# Fitting a nanobody to a bacterial HTH MerR-type domain

How do you cover exposed hydrophobic side chains when charged and polar groups sit right beside them? That is the problem at this site on a bacterial HTH MerR-type domain-containing protein, where leucine, isoleucine, valine and proline mingle with lysine, arginine, threonine and aspartate.

Target: MKRLPLTTADILRKVGIPRHKLYYLEEMGYITPRLKPIGNVELRLFTQEDLQKITLLWKYLKEGFNHELAYEKTMKDLGRGKR

Starting nanobody: EVQLVESGGGLVQPGGSLRLSCAASDYRVIESLNGWYRQAPGKGREFVAAILWNGETPYADSVKGRFTISRDNSKNTVYLQMNSLRAEDTAVYYCAAEEDFGFEWDYWGQGTQVTVSS

Predicted complex (target, then binder):
């Protein structure tokens, strides 16, 4: 059973986050996808852990938290889920 | 041993169409990442199209709207439908496959010649 990477399109579809919001999270350094070149095209590849993180970030942003507080809440949730 | 075998090349007039096929010996290479490259005489190998595990199909700008990559997993085959062919499309076309989500193509076919000439 392979753990297939997720593309930007997969993230947009699964989370419902707009592209410009996802790009913003990347610009802020909250999400760092791996880059895979295919010829002269570059894909952005996300892990399942990235998906979980983006899902929580987007949830808190939709609830009205600014990006810094949304990130704090997200990281706390992820730390609690690790046990 | 994984093998990729291209077919469908030939001589065609400008504006014509060809469909290339790439048959794989192992279903896992067709279900992952597959691509087509081409190489004209005296030039380096250039990217044409790819099809990803999730069905996304990136294309080189030079072929967008004219070429369509597709995959039939039941036949372990990847296709390249080439329409509105031009002289600059003349090249040997190679299929490629990547098995393990690395950063390099793992397998290449032998190539099939496409010649666009009047």
């Amino acid at each position: 059973m392979k753990r297939l990477p997720l593309t930007t399109a997969d993230i947009l579809r699964k989370v419902g986050i707009p592209r410009h919001k996802l790009y913003y999270l990347e610009e802020m350094g909250y999400i760092t996808p791996r880059l895979k070149p295919i010829g002269n095209v570059e894909l952005r590849l996300f892990t399942q852990e990235d998906l979980q993180k983006i899902t929580l970030l987007w949830k808190y942003l939709k609830e009205g938290f600014n990006h810094e507080l949304a990130y704090e809440k997200t990281m706390k949730d992820l730390g609690r889920g690790k046990r | 041993e994984v093998q990729l075998v291209e077919s469908g090349g030939g001589l065609v007039q400008p504006g014509g169409s060809l469909r290339l096929s790439c048959a794989a010996s192992d279903y896992r290479v067709i279900e992952s990442l597959n691509g087509w490259y081409r190489q004209a005489p005296g030039k380096g190998r250039e990217f044409v199209a790819a099809i990803l595990w999730n069905g996304e199909t990136p294309y080189a700008d030079s072929v967008k709207g004219r070429f369509t990559i597709s995959r039939d997993n039941s036949k372990n085959t990847v296709y390249l439908q080439m329409n509105s062919l031009r002289a600059e499309d003349t090249a040997v076309y190679y299929c490629a496959a990547e098995e393990d989500f690395g950063f390099e193509w793992d397998y290449w076919g032998q190539g099939t010649q496409v010649t666009v000439s009047s």

All structures and effects here come from computational prediction, not measurement. Numbering runs sequentially along each chain, without an antibody scheme. Each candidate mutates the current lead, initially the starting nanobody.

## 1. Pro58→Trp, Glu98→Trp, Phe101→Leu

Pro58 in CDR2 rests on target Val41. In CDR3, Glu98 forms a salt bridge with target Lys36, and Phe101 covers target Lys2, Leu4 and Pro5. Binding-wise, the variant is predicted to be impaired. It has no reliable pose, though two bulky tryptophans could plausibly crowd the interface.

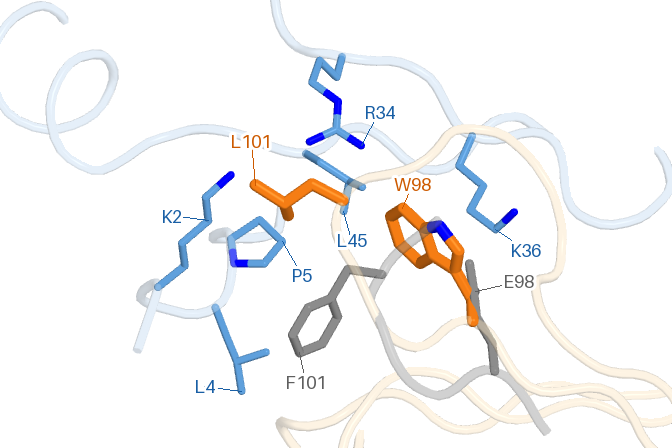
Phe101→Leu and Glu98→Trp near target Lys2, Leu4, Pro5 and Lys36, with old side chains gray, new ones orange and target residues blue. Each close-up shows one of several predicted models, with close polar atoms joined by dashes; the text counts only contacts that most of the models share.

## 2. Asn54→Arg, Glu56→Tyr

Both CDR2 residues hydrogen-bond to target Thr7, and Asn54 also bonds to target Asp10. With these mutations in place, predicted binding falls sharply. The model cannot place the binder confidently; the larger side chains may disrupt that polar network.

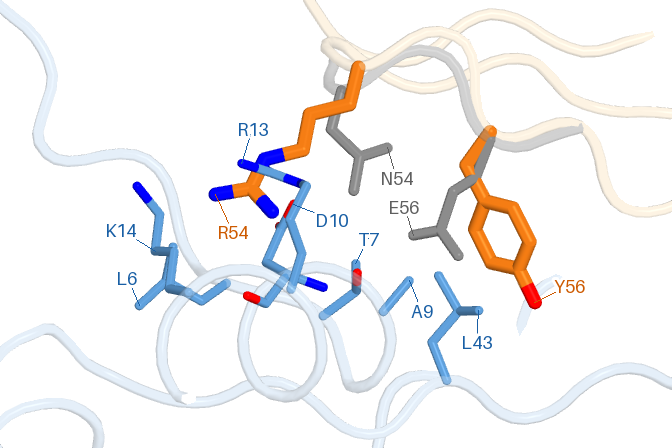
Asn54→Arg and Glu56→Tyr, overlaid on the earlier pose, near target Thr7 and Asp10.

## 3. Leu33→Phe, Leu52→Val, Asn54→Met

Leu33 in CDR1 touches target Ile38, Leu52 in CDR2 touches target Leu43, and Asn54 bonds to target Thr7 and Asp10. The computed verdict is a badly impaired binder. No dependable pose emerges. Methionine cannot replace the amide's hydrogen bonds, but either leucine change could also contribute.

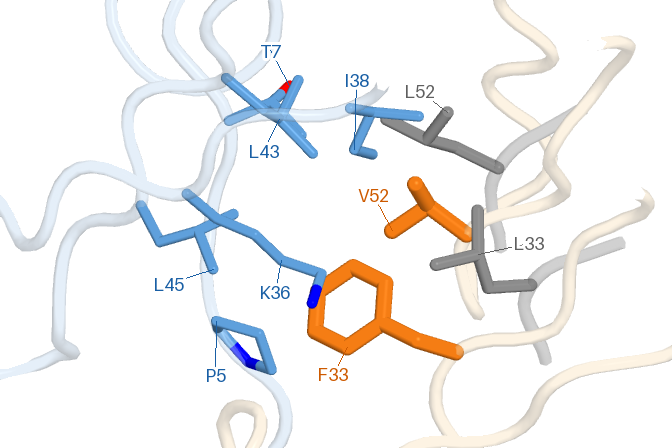
Leu33→Phe and Leu52→Val near target Ile38 and Leu43.

## 4. Phe101→Leu

Phe101 lies across target Lys2, Leu4 and Pro5. This variant is predicted to bind the target better. Leucine keeps the Pro5 contact and gains a backbone hydrogen bond to target Arg34, perhaps because the loop settles differently. This also points to one or both tryptophans as candidate 1's problem. Leu101 joins the current lead.

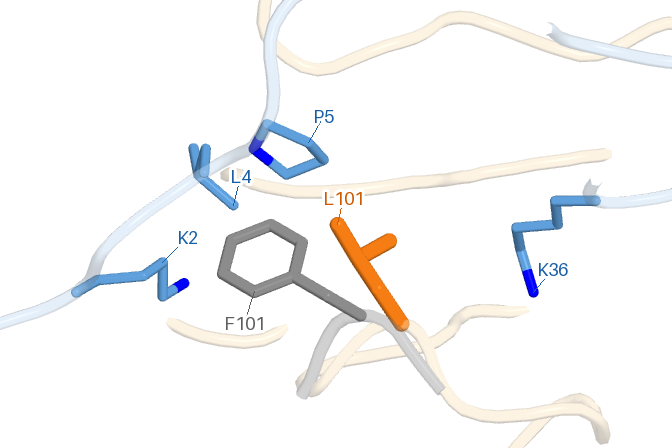
Phe101→Leu beside target Lys2, Leu4 and Pro5.

## 5. Ile30→Ser

Ile30 in CDR1 makes no lasting contact with the target. The variant shows essentially unchanged predicted binding. Serine makes none either, which fits a position outside the interface. The current lead keeps Ile30.

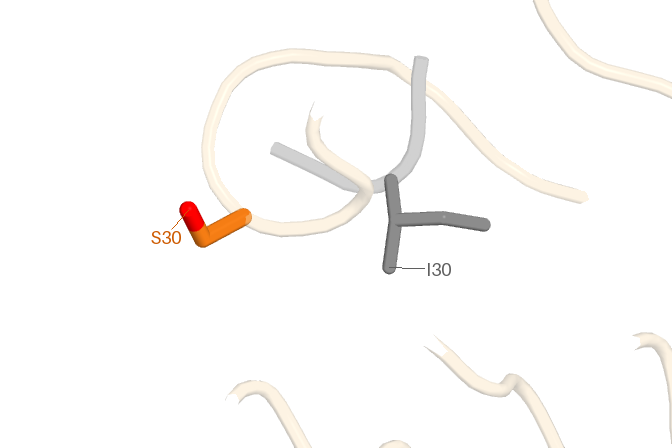
Ile30→Ser, with the old binder overlaid on the new pose and no target residue close enough to draw.

## 6. Pro58→Ile, Glu98→Asp

Pro58 touches target Val41, while Glu98 pairs with target Lys36. Against the current lead, the variant is predicted to bind tighter. Ile58 reaches target Ile38 as well as Val41, and the shorter Asp98 retains the salt bridge. Fuller hydrophobic coverage is a likely reason, although neither mutation is tested alone. Both carry forward.

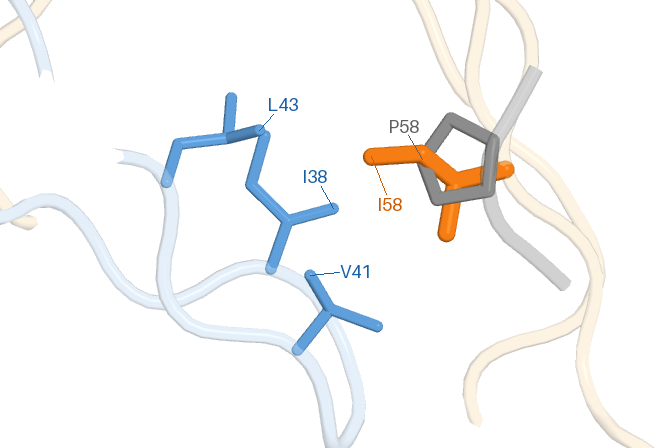
Pro58→Ile beside target Ile38, Val41 and Leu43.

## 7. Trp53→Leu, Phe103→Tyr

Trp53 in CDR2 covers target Leu4, Pro5 and Leu45 and hydrogen-bonds to the Pro5 backbone. Phe103 in CDR3 currently touches target Pro37. Modelled binding is severely impaired, and the pose is uncertain. Leucine lacks the indole's broad face and NH donor, a plausible cost, though the tyrosine may share responsibility.

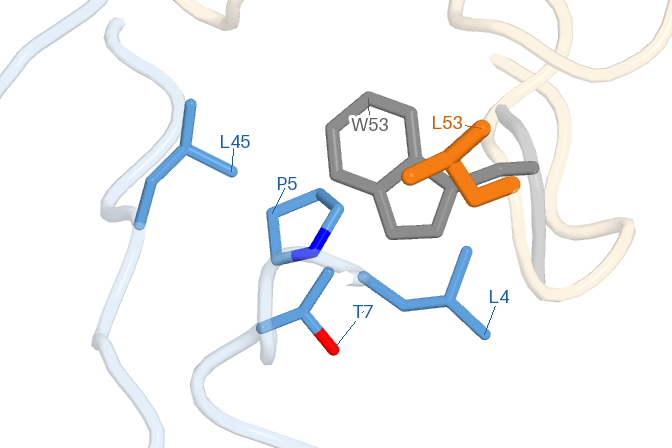
Trp53→Leu near target Leu4, Pro5 and Leu45.

## 8. Gly102→Arg

Gly102 in CDR3 hydrogen-bonds through its backbone to target Lys36. With arginine in place, predicted binding rises.

Arg102 only grazes Lys36, and the binder's Asp98 loses its salt bridge. However, neighboring Phe103 now lies against target Ile38, Leu43 and Leu45. The benefit seems indirect: replacing flexible glycine may reshape the loop and seat that ring on the hydrophobic strands. Arg102 enters the current lead.

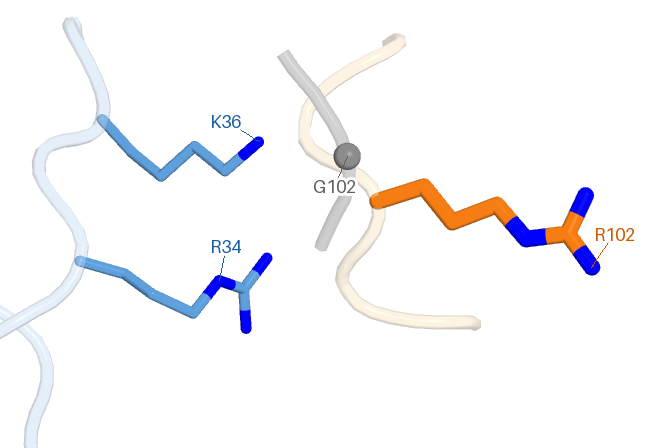
Gly102→Arg near target Arg34 and Lys36.

## 9. Ile30→Leu, Ile58→Ser

Ile30 has no steady partner, whereas Ile58 covers target Ile38 and Val41. The computed verdict is a much poorer binder. Leu30 stays off the target, and Ser58 merely brushes Val41. A small polar side chain probably leaves this greasy patch exposed, though Leu30 may also matter.

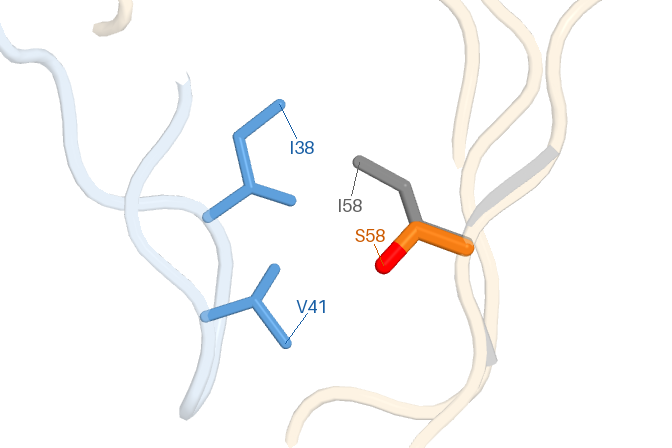
Ile58→Ser beside target Ile38 and Val41.

## 10. Ile58→Met, Glu99→Asp, Phe103→Leu

Ile58 contacts target Ile38 and Val41, and the backbone of Glu99 in CDR3 bonds to target Lys2. Phe103 spans target Lys36, Ile38, Leu43 and Leu45. The variant is predicted to bind far worse.

Met58 loses Val41, and Leu103 leaves the hydrophobic cluster for target Pro37 and a backbone bond to Lys36. Binder Asp99 and Asp98 form salt bridges with target Lys2 and Lys36, respectively, but these and some new packing elsewhere apparently cannot compensate.

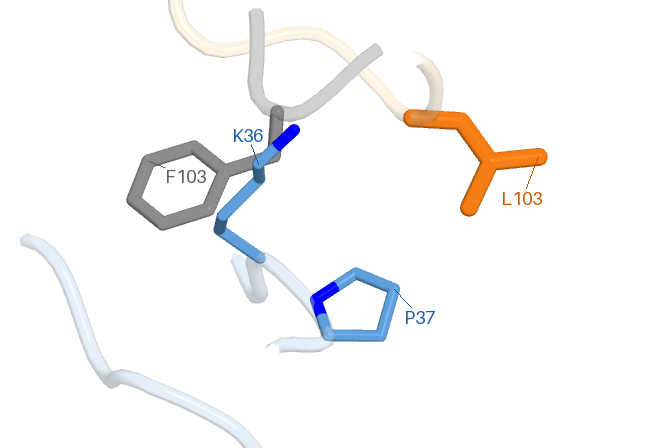
Phe103→Leu near target Lys36 and Pro37, with the old binder overlaid on the new pose.

## 11. Glu56→Ser

Glu56 rests against and hydrogen-bonds to target Thr7, but sits near the like-charged target Asp10. The variant shows poorer predicted binding. Ser56 loses Thr7 and only skims target Ala9, suggesting that glutamate's reach is worth more than relief from charge repulsion.

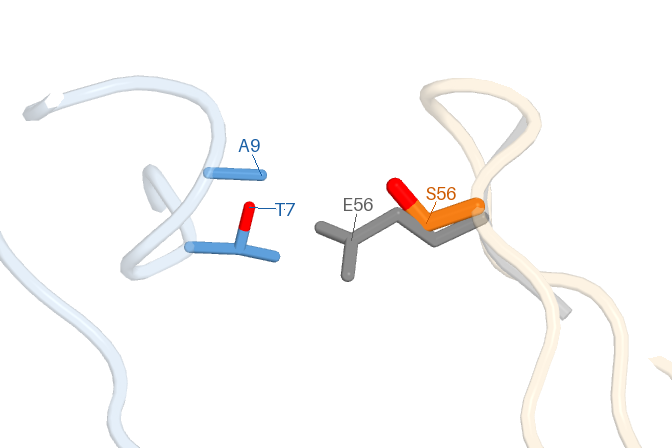
Glu56→Ser near target Thr7 and Ala9.

## 12. Glu31→Lys, Leu33→Phe, Leu52→Lys

The backbone of Glu31 in CDR1 bonds to target Lys2, while Leu33 and Leu52 touch target Ile38 and Leu43, respectively. Compared with the current lead, the variant is expected to bind much more weakly. No trustworthy pose results. Positive charges near target Lys2 and against hydrophobic Leu43 are both suspect, as is the bulkier Phe33.

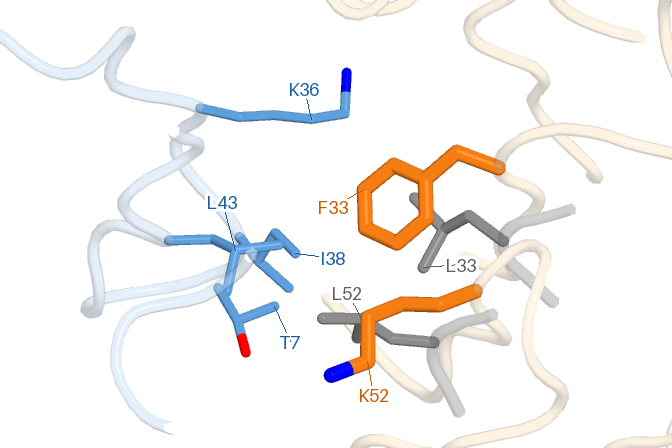
Leu33→Phe and Leu52→Lys near target Ile38 and Leu43.

## 13. Glu56→Phe, Glu99→Asp

Glu56 engages target Thr7, and Glu99 makes a backbone bond to target Lys2. Predicted binding is heavily impaired. Phe56 finds no steady partner, and binder Phe103 loses target Lys36, Ile38 and Leu43. As in candidate 10, salt bridges from Asp98 and Asp99 appear but seem a poor exchange for the lost contacts.

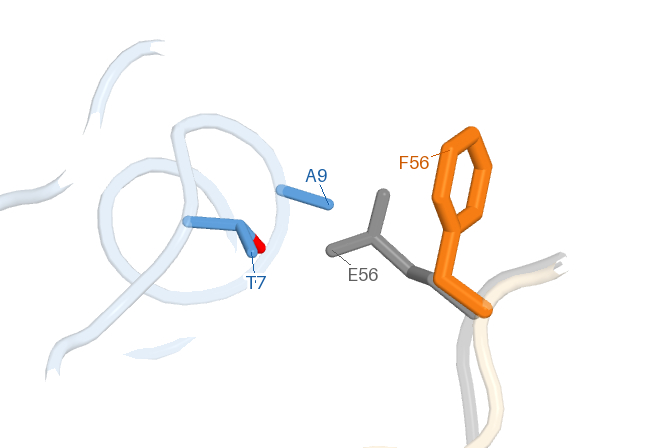
Glu56→Phe near target Thr7 and Ala9.

## 14. Leu33→Lys, Leu101→Tyr

Leu33 sits on target Ile38, and Leu101 on target Pro5. With both mutations in place, modelled binding drops steeply. Tyr101 keeps Pro5 and adds target Leu4, while Lys33 hardly reaches Ile38. Trading a hydrophobic contact for a charge looks the likelier cause, though it is not isolated.

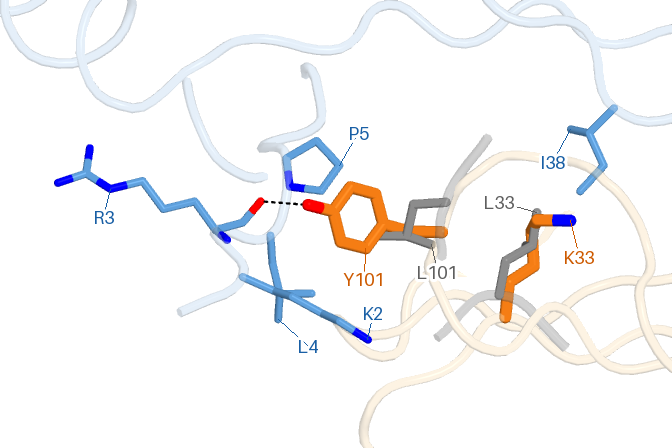
Leu101→Tyr and Leu33→Lys near target Leu4, Pro5 and Ile38.

## 15. Leu33→Ser, Trp53→Tyr

Leu33 contacts target Ile38. Trp53 covers target Leu4, Pro5 and Leu45 and bonds to the Pro5 backbone. The predicted verdict is a greatly impaired binder.

Tyr53 preserves the Leu4 and Pro5 interactions and adds a hydrogen bond to target Asp10, but gives up Leu45. Ser33 loses Ile38, and binder Glu99 loses its bond to target Lys2. Reduced hydrophobic coverage probably outweighs the new bond.

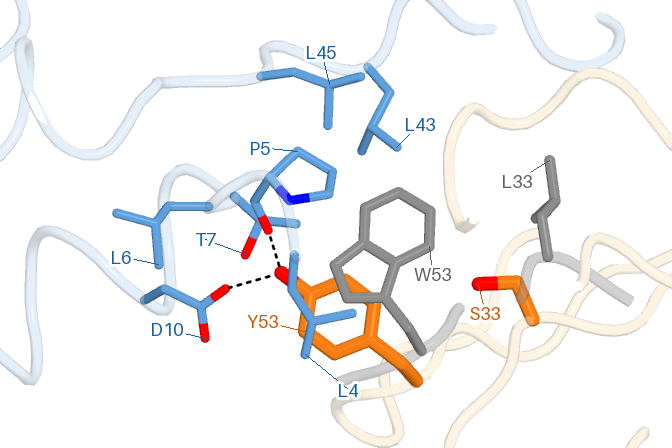
Trp53→Tyr and Leu33→Ser near target Leu4, Pro5, Asp10 and Leu45.

## 16. Ile30→Leu

Ile30 has no persistent target contact. The variant is predicted to bind worse. Leu30 has none either, but binder Glu99 loses its bond to target Lys2, and Glu56 no longer sits close to target Asp10. A shifted pose is possible, though the contacts do not explain why leucine hurts where serine did not. Candidate 9's larger drop suggests that Ser58 added its own cost.

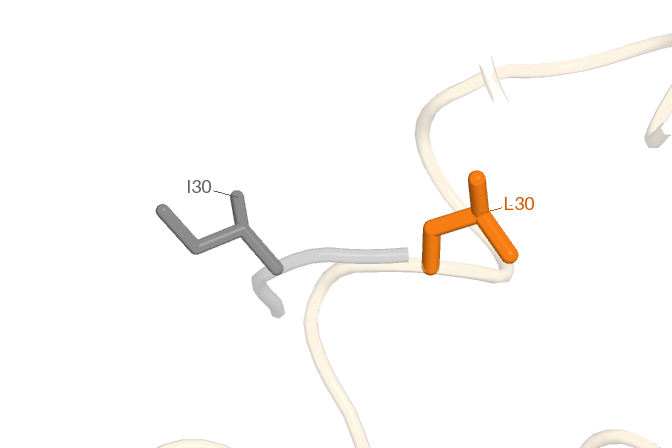
Ile30→Leu, with the old binder overlaid on the new pose and no target residue near enough to draw.

## 17. Ile30→Ser, Asp100→Asn, Leu101→Phe

Neither Ile30 nor Asp100 in CDR3 steadily touches the target, while Leu101 rests on target Pro5. The variant shows better predicted binding.

Ser30 and Asn100 remain uninvolved. Phe101 covers target Lys2, Leu4 and Pro5 and makes a backbone bond to target Arg34, and binder Trp105 gains target Ile38. Since leucine was favored in candidate 4, the preference at 101 may depend on the surrounding loop, or the other mutations may supply the gain. All three carry forward.

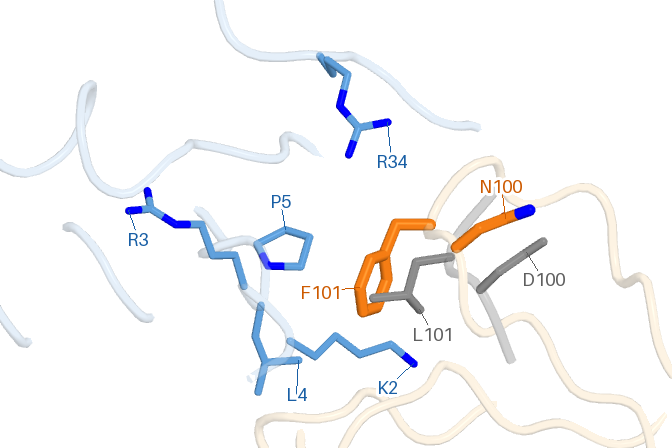
Leu101→Phe and Asp100→Asn near target Lys2, Leu4, Pro5 and Arg34.

## 18. Glu31→Asp, Leu52→Phe

Glu31 touches target Leu4 and bonds through its backbone to target Lys2, while Leu52 contacts target Leu43. Against the current lead, the variant is predicted to bind far more weakly. Asp31 keeps the bond but loses Leu4. Phe52 adds target Thr7, yet binder Ile58 loses target Val41. The larger ring may displace CDR2, although the shortened acid could also contribute.

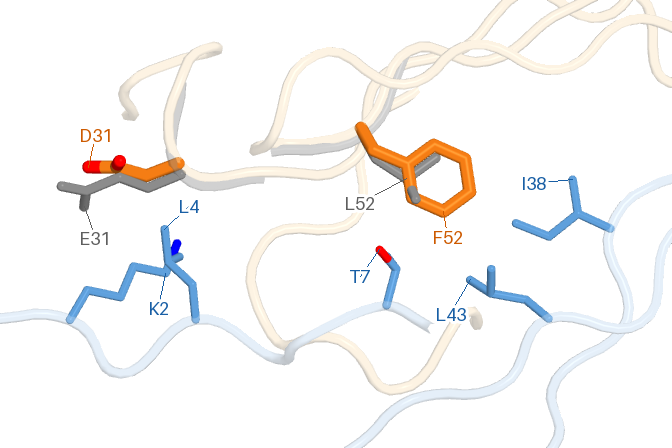
Leu52→Phe and Glu31→Asp near target Lys2, Leu4, Thr7 and Leu43.

## What this target wants

The best design overall is candidate 17, with a confidently modelled interface and far better predicted binding than the start. It carries Ile30→Ser, Pro58→Ile, Glu98→Asp, Asp100→Asn and Gly102→Arg, with position 101 back at phenylalanine.

Final nanobody: EVQLVESGGGLVQPGGSLRLSCAASDYRVSESLNGWYRQAPGKGREFVAAILWNGETIYADSVKGRFTISRDNSKNTVYLQMNSLRAEDTAVYYCAADENFRFEWDYWGQGTQVTVSS

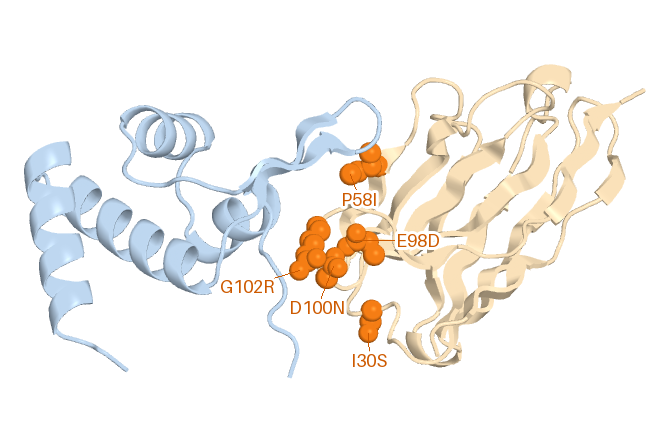
The final complex, with the target pale blue, the binder pale orange and side chains that differ from the start as orange spheres.

The predictions favor close hydrophobic coverage of the target's strands. Binder Leu33, Phe47, Ala50, Ile58, Phe103 and Trp105 gather around target Ile38, with Ile58 also covering Val41 and Leu52 covering Leu43. Medium aliphatic side chains suit positions 33, 52 and 58. Phe103 supplies a ring for target Leu43 and Leu45, apparently positioned with help from Arg102.

Around target Leu4 and Pro5, they favor Trp53 for its broad face and hydrogen bond, Glu31 alongside, and a context-dependent leucine or phenylalanine at 101. At the polar edge, they favor keeping Asn54 and Glu56 for target Thr7, with Asn54 also engaging Asp10.

They argue against leucine at 30, serine at 56, and trading hydrophobic packing for salt bridges. Polar, charged or bulkier replacements at 33, 52 and 58 also look unfavorable, although that evidence comes only from combined mutations.